Mutational analysis of a minibinder against an Oenococcus cysteine desulfurase

The target is a cysteine desulfurase from Oenococcus, possibly a single domain of it, with this sequence: MAFENTVLVRGDQGYRISPEIKAFTLRDLGFALNNAGAFVQTNMLEPEKGFSASRKLKITFTKDLTAFKISLLSGNEAINIDIFSNPKDKVLVEQYRFFMKQLIDRKVIETIS

Its binding site combines an exposed strand with neighbouring helices and loops. The starting design is a 66-residue minibinder: DPLDYTIKKEGNIAFIYVRHEGESLYPIELRLEKILREEYGYKKVNIQGIYTFSPDFTVFKFEVEN

Predicted starting complex, target first:
Amino acid sequence: MAFENTVLVRGDQGYRISPEIKAFTLRDLGFALNNAGAFVQTNMLEPEKGFSASRKLKITFTKDLTAFKISLLSGNEAINIDIFSNPKDKVLVEQYRFFMKQLIDRKVIETIS
Amino acid sequence: DPLDYTIKKEGNIAFIYVRHEGESLYPIELRLEKILREEYGYKKVNIQGIYTFSPDFTVFKFEVEN
């Protein structure tokens, strides 16, 4: 997936980077810098399954905070997944929404609609 | 205040499981880095990832070297 200023999450909705985004807010929220200087946060959608088995929500911002990616990933992070279509994944969707709301409340991203 | 954490090491990776209050994770990262250097004696300590489980539980992944 490419970095974009506006990201549509398939099965959910669109999000854009908040004009109030700040690097220190990302650091407070547990974004770590990678070798390219991008800010990366990884969230467990199934915390009870532990680090390796939990499906994950990964969010990456470019160094200049102008573009980002939202990835929903399998436990080994090798495969993009769908969490919205299967009713058995309702708890994962609730966990996903909790993390997305945290980013919205801290003015990192905002909903488009 | 002592940090409420446990450590699990797999090769040159240290996983630090932290129970905490508040939302500011960067101060915790810095405290863990200091603990790994000063109490565990690692010469190199590099953050590799931060994995959020809940508002009060986070796992920090460090690469460490003696």
């Amino acid at each position: 997936m490419a970095f974009e200023n506006t990201v549509l999450v398939r099965g959910d909705q669109g999000y854009r980077i908040s004009p109030e985004i700040k690097a220190f807010t990302l650091r407070d929220l547990g974004f770590a810098l990678n070798n390219a200087g991008a800010f990366v946060q990884t969230n467990m959608l199934e915390p009870e399954k532990g680090f390796s088995a939990s499906r994950k929500l990964k969010i990456t911002f470019t160094k200049d905070l102008t573009a980002f990616k939202i990835s929903l990933l399998s436990g080994n992070e090798a495969i993009n997944i769908d969490i919205f279509s299967n009713p058995k994944d309702k708890v994962l969707v609730e966990q996903y929404r909790f993390f997305m709301k945290q980013l919205i409340d801290r003015k990192v991203i905002e909903t488009i609609s | 205040d002592p940090l409420d954490y446990t450590i699990k090491k797999e090769g040159n990776i240290a996983f630090i499981y932290v129970r905490h209050e508040g939302e500011s994770l960067y101060p915790i990262e810095l405290r863990l880095e200091k603990i790994l250097r000063e109490e565990y004696g690692y010469k190199k300590v590099n953050i590799q990832g931060i994995y959020t489980f809940s508002p009060d539980f986070t796992v920090f992944k460090f690469e460490v070297e003696n």

In the starting complex, binder Thr52, on the third strand, forms backbone hydrogen bonds with target Thr42 and Met44. Binder Ile50, Tyr51 and Phe53 pack around this pairing, while the binder's first helix meets target Arg27, Asp28 and Gly30. All structures and effects described here are computed predictions, and none has been confirmed by experiment.

Swapping in Tyr26Ile and Pro55Val gives a far weaker predicted binder than the starting design. Originally, binder Tyr26 on the first helix packs against and hydrogen bonds to target Arg27, and binder loop residue Pro55 rests on target Phe98. The variant cannot be placed reliably on the target, and the two effects cannot be separated. The start remains the working design.

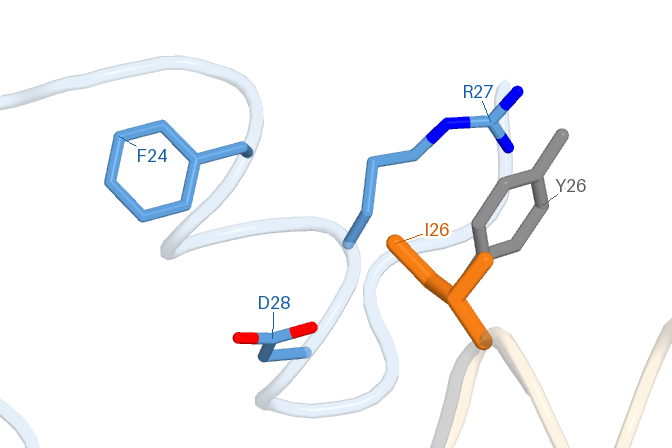
Tyr26Ile laid onto the earlier pose near target Phe24, Arg27 and Asp28, with the old side chain gray, the new one orange and target residues blue. Each close-up shows one of several predicted models, with close polar atoms joined by dashes; the description keeps to bonds found in a majority of the models.

With Ile47Leu applied, predicted binding is about the same. On the binder's third strand, isoleucine only grazes target Ala32, whereas leucine packs against it. Closer contact with a lone methyl group apparently adds little, and Ile47 stays.

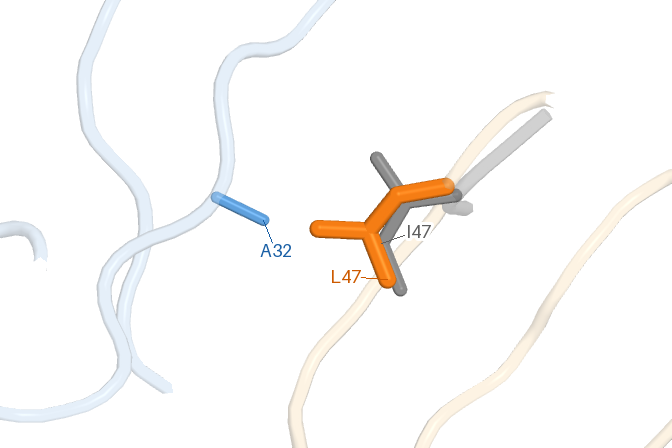
Ile47Leu beside target Ala32.

The Leu25Ser and Pro55Asp variant looks like a large step backward in the prediction. Binder Leu25, on the first helix, normally covers target Gly30 and forms a backbone hydrogen bond with target Asp28, while binder Pro55 meets target Phe98. No dependable binding mode remains. Both mutations put polar groups at packing positions, so either could be responsible.

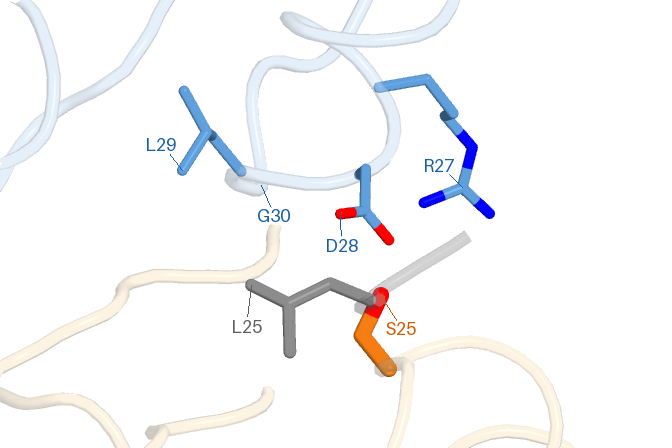
Leu25Ser with target Arg27, Asp28, Leu29 and Gly30.

The binder carrying Tyr26Glu alone is predicted to underperform the working design by a wide margin. Glutamate could in principle pair with target Arg27, yet no well-defined complex emerges. An opposite charge seems unable to replace the packing and hydrogen bond that tyrosine offers this arginine.

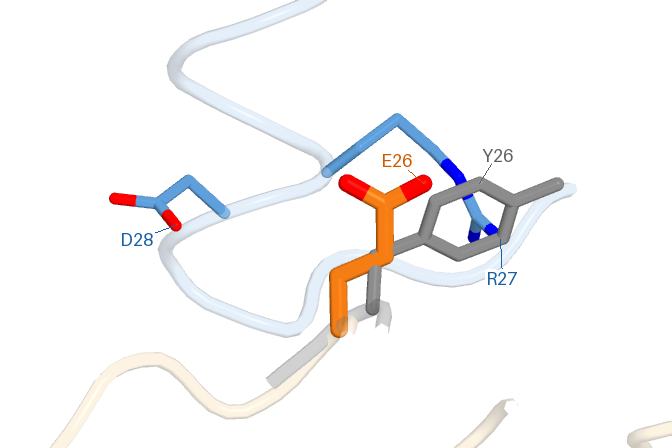
Tyr26Glu with target Arg27 and Asp28.

Introducing Ile50Leu leaves a much weaker binder in the model. Binder Ile50 lies against target Gly30 and Ala32, and with leucine the binder has no settled placement. The two residues are equal in size, which suggests that shape matters: isoleucine's beta branch suits a strand and may fit these small target residues more closely.

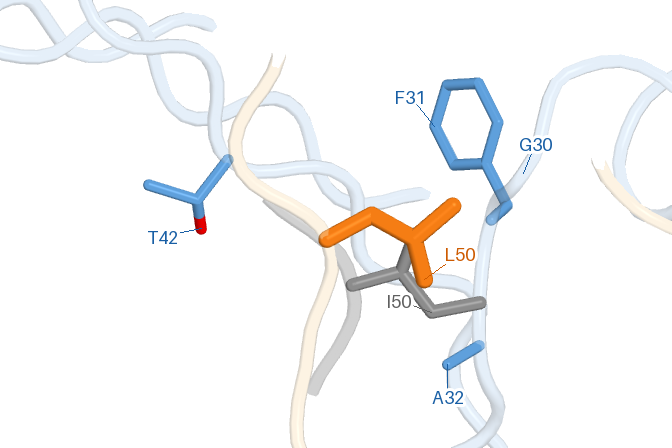
Ile50Leu with target Gly30, Phe31, Ala32 and Thr42.

With Leu25Asn in place, binding is expected to fall sharply. The complex becomes uncertain, although asparagine could still supply the backbone hydrogen bond to target Asp28. The likelier loss is leucine's nonpolar cover over target Gly30.

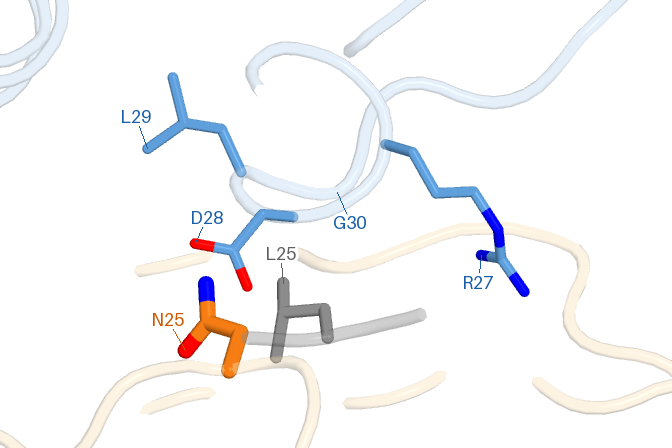
Leu25Asn with target Arg27, Asp28, Leu29 and Gly30.

The Phe53Val variant appears, by computation, to be a major setback. Binder Phe53 lies among target Met44, Pro47, Gly50 and Phe51, and its backbone hydrogen bonds to target Gln95. Valine yields no credible docked arrangement, probably because it is too short to span this largely nonpolar patch.

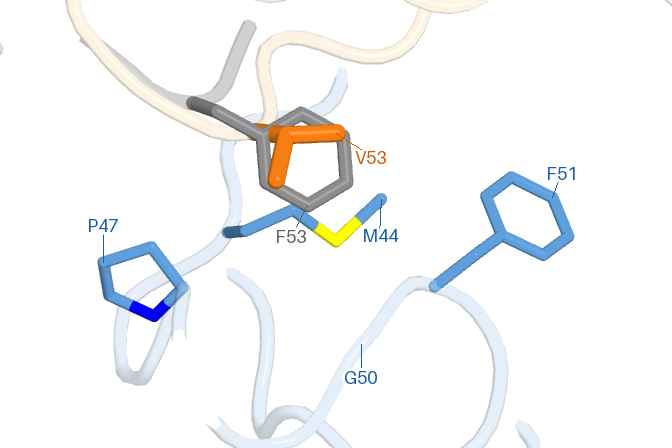
Phe53Val with target Met44, Pro47, Gly50 and Phe51.

Carrying Tyr51Asn and Phe53Met, the binder falls far below the working design in predicted binding. Binder Tyr51 ordinarily contacts target Thr42, Met44 and Phe51, sharing the last two with binder Phe53. Removing both rings plausibly strips much of the strand's packing, and the binder's position is left unresolved. Neither mutation is tested alone.

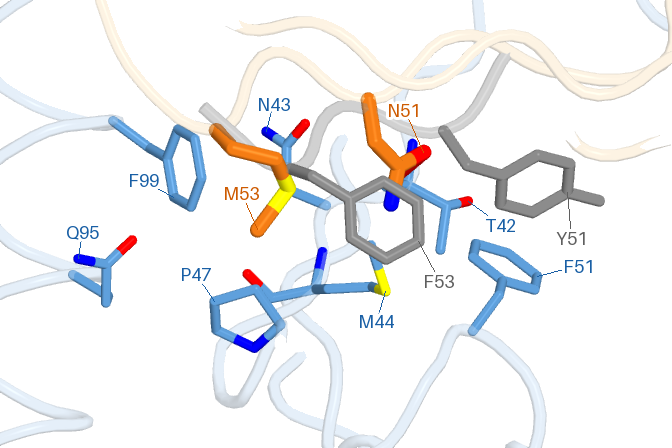
Tyr51Asn and Phe53Met with target residues including Thr42, Met44, Pro47 and Phe51.

Swapping in Gly49Arg produces a stronger predicted binder. Glycine on the third strand only brushes target Ala32. Arginine packs against and hydrogen bonds to target Thr42 and forms a salt bridge with target Glu77, while binder Tyr17 gains contact with target Phe51. These gains appear to outweigh the nearby positive charge of target Lys58. This variant becomes the working design.

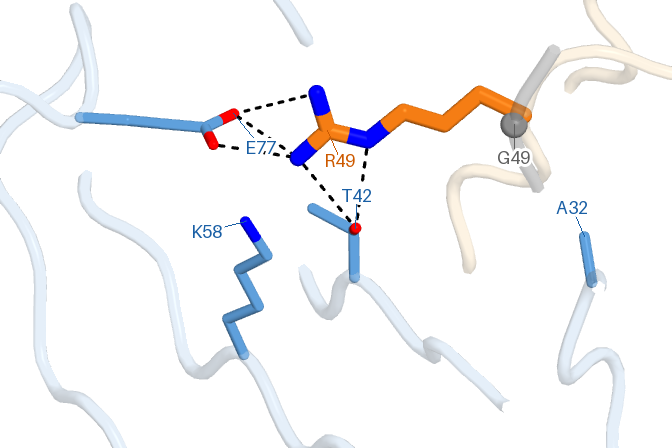
Gly49Arg with target Ala32, Thr42, Lys58 and Glu77.

With Asp56Thr applied, modelled binding is greatly reduced. Binder Asp56 sits in a loop and has no persistent contact with the target, yet the variant lacks a reliable bound position. The contacts do not explain this, although aspartate may help shape the turn after the third strand.

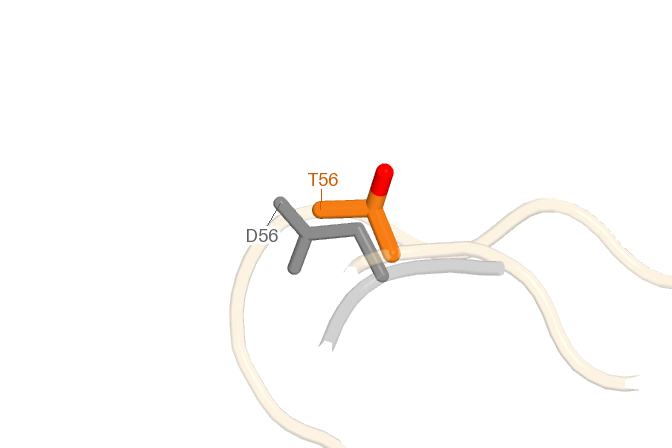
Asp56Thr laid onto the earlier pose, with no target residue close enough to draw.

The Tyr17His and Tyr26Glu variant registers as a steep decline in predicted binding. In the working design, binder Tyr17 on the second strand touches target Phe51, and binder Tyr26 lies along target Arg27. The variant gives no trustworthy complex. Tyr26Glu was damaging alone and may suffice here, so the effect of Tyr17His is unknown.

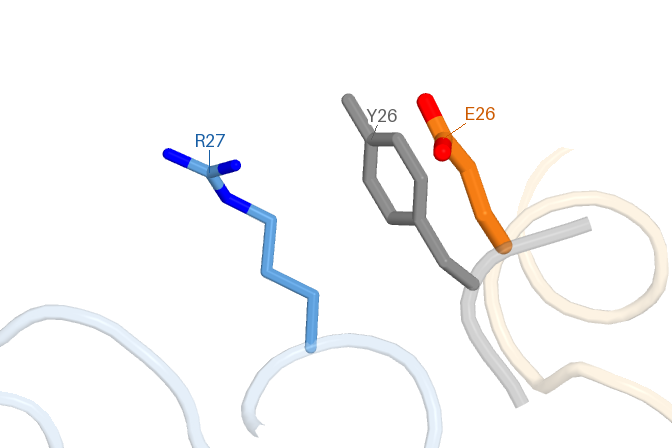
Tyr26Glu beside target Arg27.

A binder bearing Ser24Lys and Arg49Lys is computed to trail the working design badly. Binder loop residue Ser24 had hydrogen bonded to target Asp28, and binder Arg49 had engaged target Thr42 and Glu77. The binder now shifts, and neither lysine holds a lasting contact. Positive charge alone may be insufficient at position 49, but the second mutation confounds that reading.

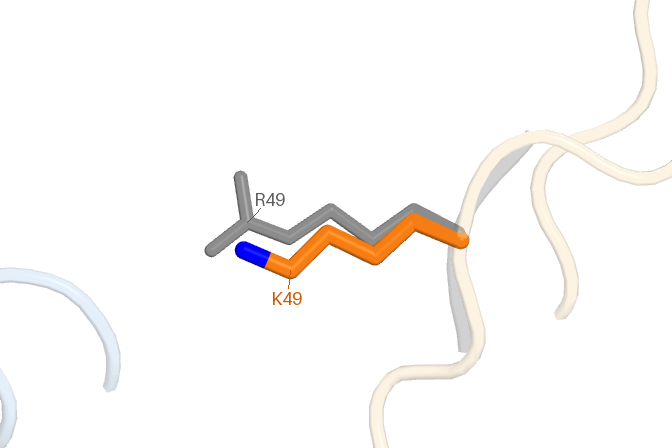
Arg49Lys with the old binder laid onto the new pose and no target residue close enough to draw.

Introducing Tyr26Trp and Arg49Ile makes the predicted binding far weaker, and the binder has no clear placement. Isoleucine cannot reproduce arginine's polar bonds to target Thr42 and Glu77, and tryptophan may be too bulky where tyrosine met target Arg27. The cost of each is not isolated.

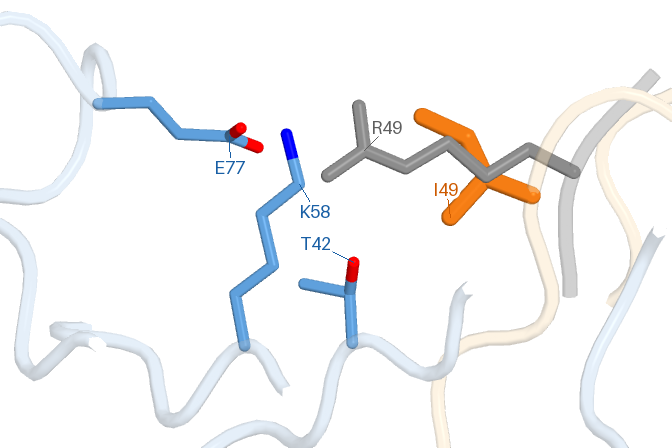
Arg49Ile with target Thr42, Lys58 and Glu77.

With Ala14Leu in place, predicted binding is enhanced. Neither residue at this second-strand position keeps contact with the target, but binder Thr52 gains a hydrogen bond to the backbone of target Thr42. The larger side chain may improve the binder's internal packing and so adjust the pairing strand. Leu14 joins Arg49 in the working design.

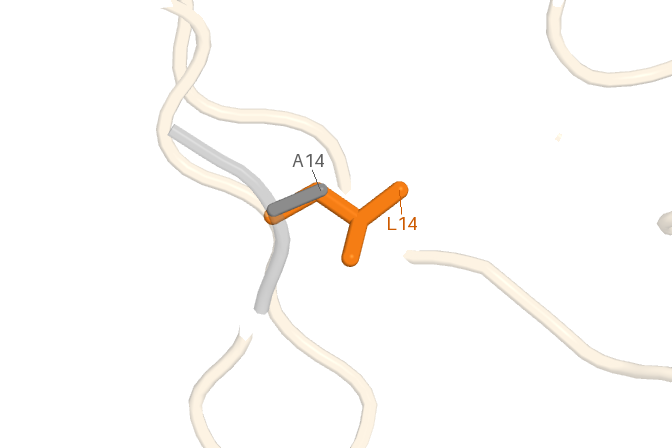
Ala14Leu, with no target residue close enough to draw.

The Arg37Lys and Glu39Lys variant looks like an improvement in the prediction. Both positions lie on the binder's first helix, without sustained target contact before or after, so the contacts offer no explanation. The pair makes the binder's net charge more positive, which might matter, but neither mutation can be credited separately. Both are carried forward.

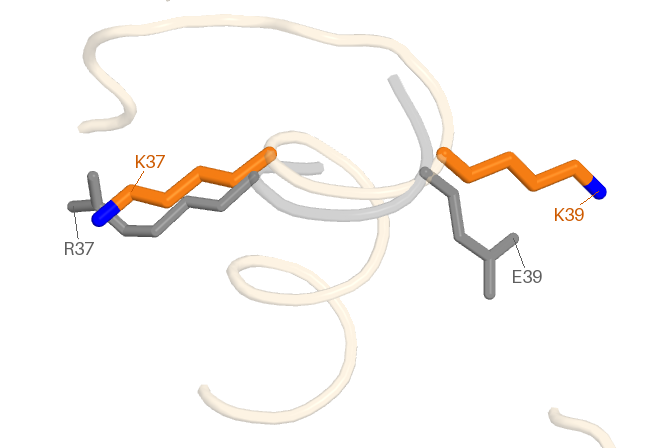
Arg37Lys and Glu39Lys, with no target residue close enough to draw.

The binder carrying Leu25Val and Ile47Ser is expected to bind far less well than the working design. Binder Leu25 had met target Asp28 and Gly30, whereas binder Ile47 only skimmed target Ala32. No convincing complex is found. Shortening Leu25 is the likelier cause given the Leu25Asn result, although a polar serine in the third strand may contribute.

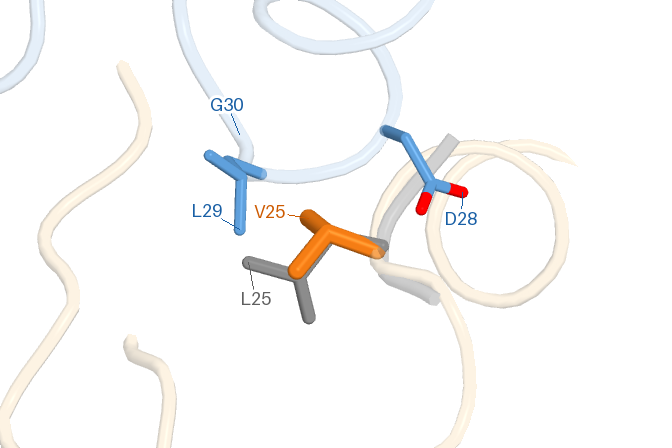
Leu25Val with target Asp28, Leu29 and Gly30.

Swapping in Arg49Gly, which restores the starting residue, gives a much weaker predicted binder. Contacts with target Thr42 and Glu77 give way to a marginal touch on target Ala32. Binder Tyr17 leaves target Phe51, and binder Thr52 loses hydrogen bonds to target Asn43 and the Thr42 backbone while gaining packing on target Phe99. Arginine thus seems to support neighbouring contacts as well as its own, and it is retained.

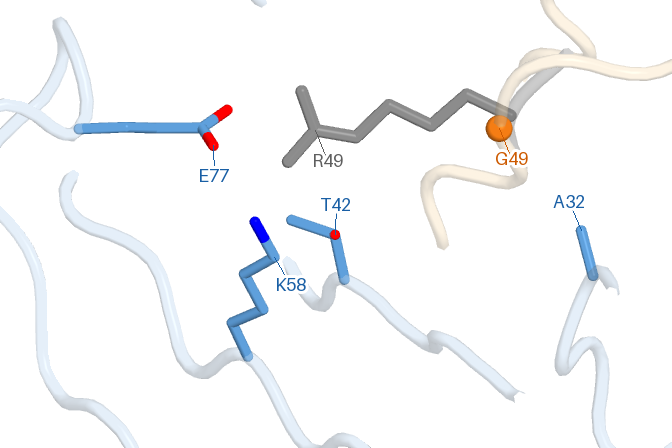
Arg49Gly with target Ala32, Thr42, Lys58 and Glu77.

The best design overall carries Ala14Leu, Arg37Lys, Glu39Lys and Gly49Arg. Its interface is modelled with confidence, and it is predicted to bind far better than the start. Its sequence is: DPLDYTIKKEGNILFIYVRHEGESLYPIELRLEKILKEKYGYKKVNIQRIYTFSPDFTVFKFEVEN

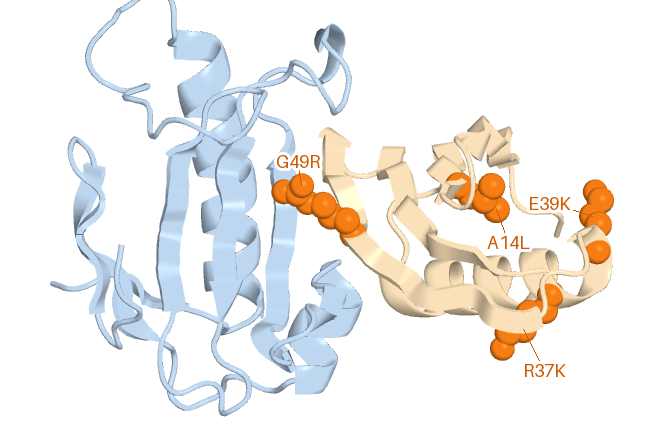
The final complex, with the target pale blue, the binder pale orange and side chains that differ from the start as orange spheres.

Against this target, the predictions favor a binder strand that pairs through Thr52 with the backbone of target Thr42 and Met44. That strand does best with arginine at position 49 reaching target Thr42 and Glu77, beta-branched isoleucine at 50 over target Gly30 and Ala32, and aromatic rings at 51 and 53 against target Met44 and Phe51, with firmer evidence for 53. On the binder's first helix, they favor leucine at 25 over target Gly30 and tyrosine at 26 against target Arg27, which also forms a salt bridge with binder Glu29. Binder Phe15, Tyr17 and Val59 further surround target Phe51, and binder Pro55 covers target Phe98.

Away from direct contact, the predictions favor leucine at binder position 14, the lysine pair at 37 and 39, and aspartate over threonine at 56. They disfavor removing Arg49, shrinking Phe53, making Leu25 polar and trading Tyr26 for an acid. Even the conservative exchange of Ile50 for leucine carries a large predicted cost.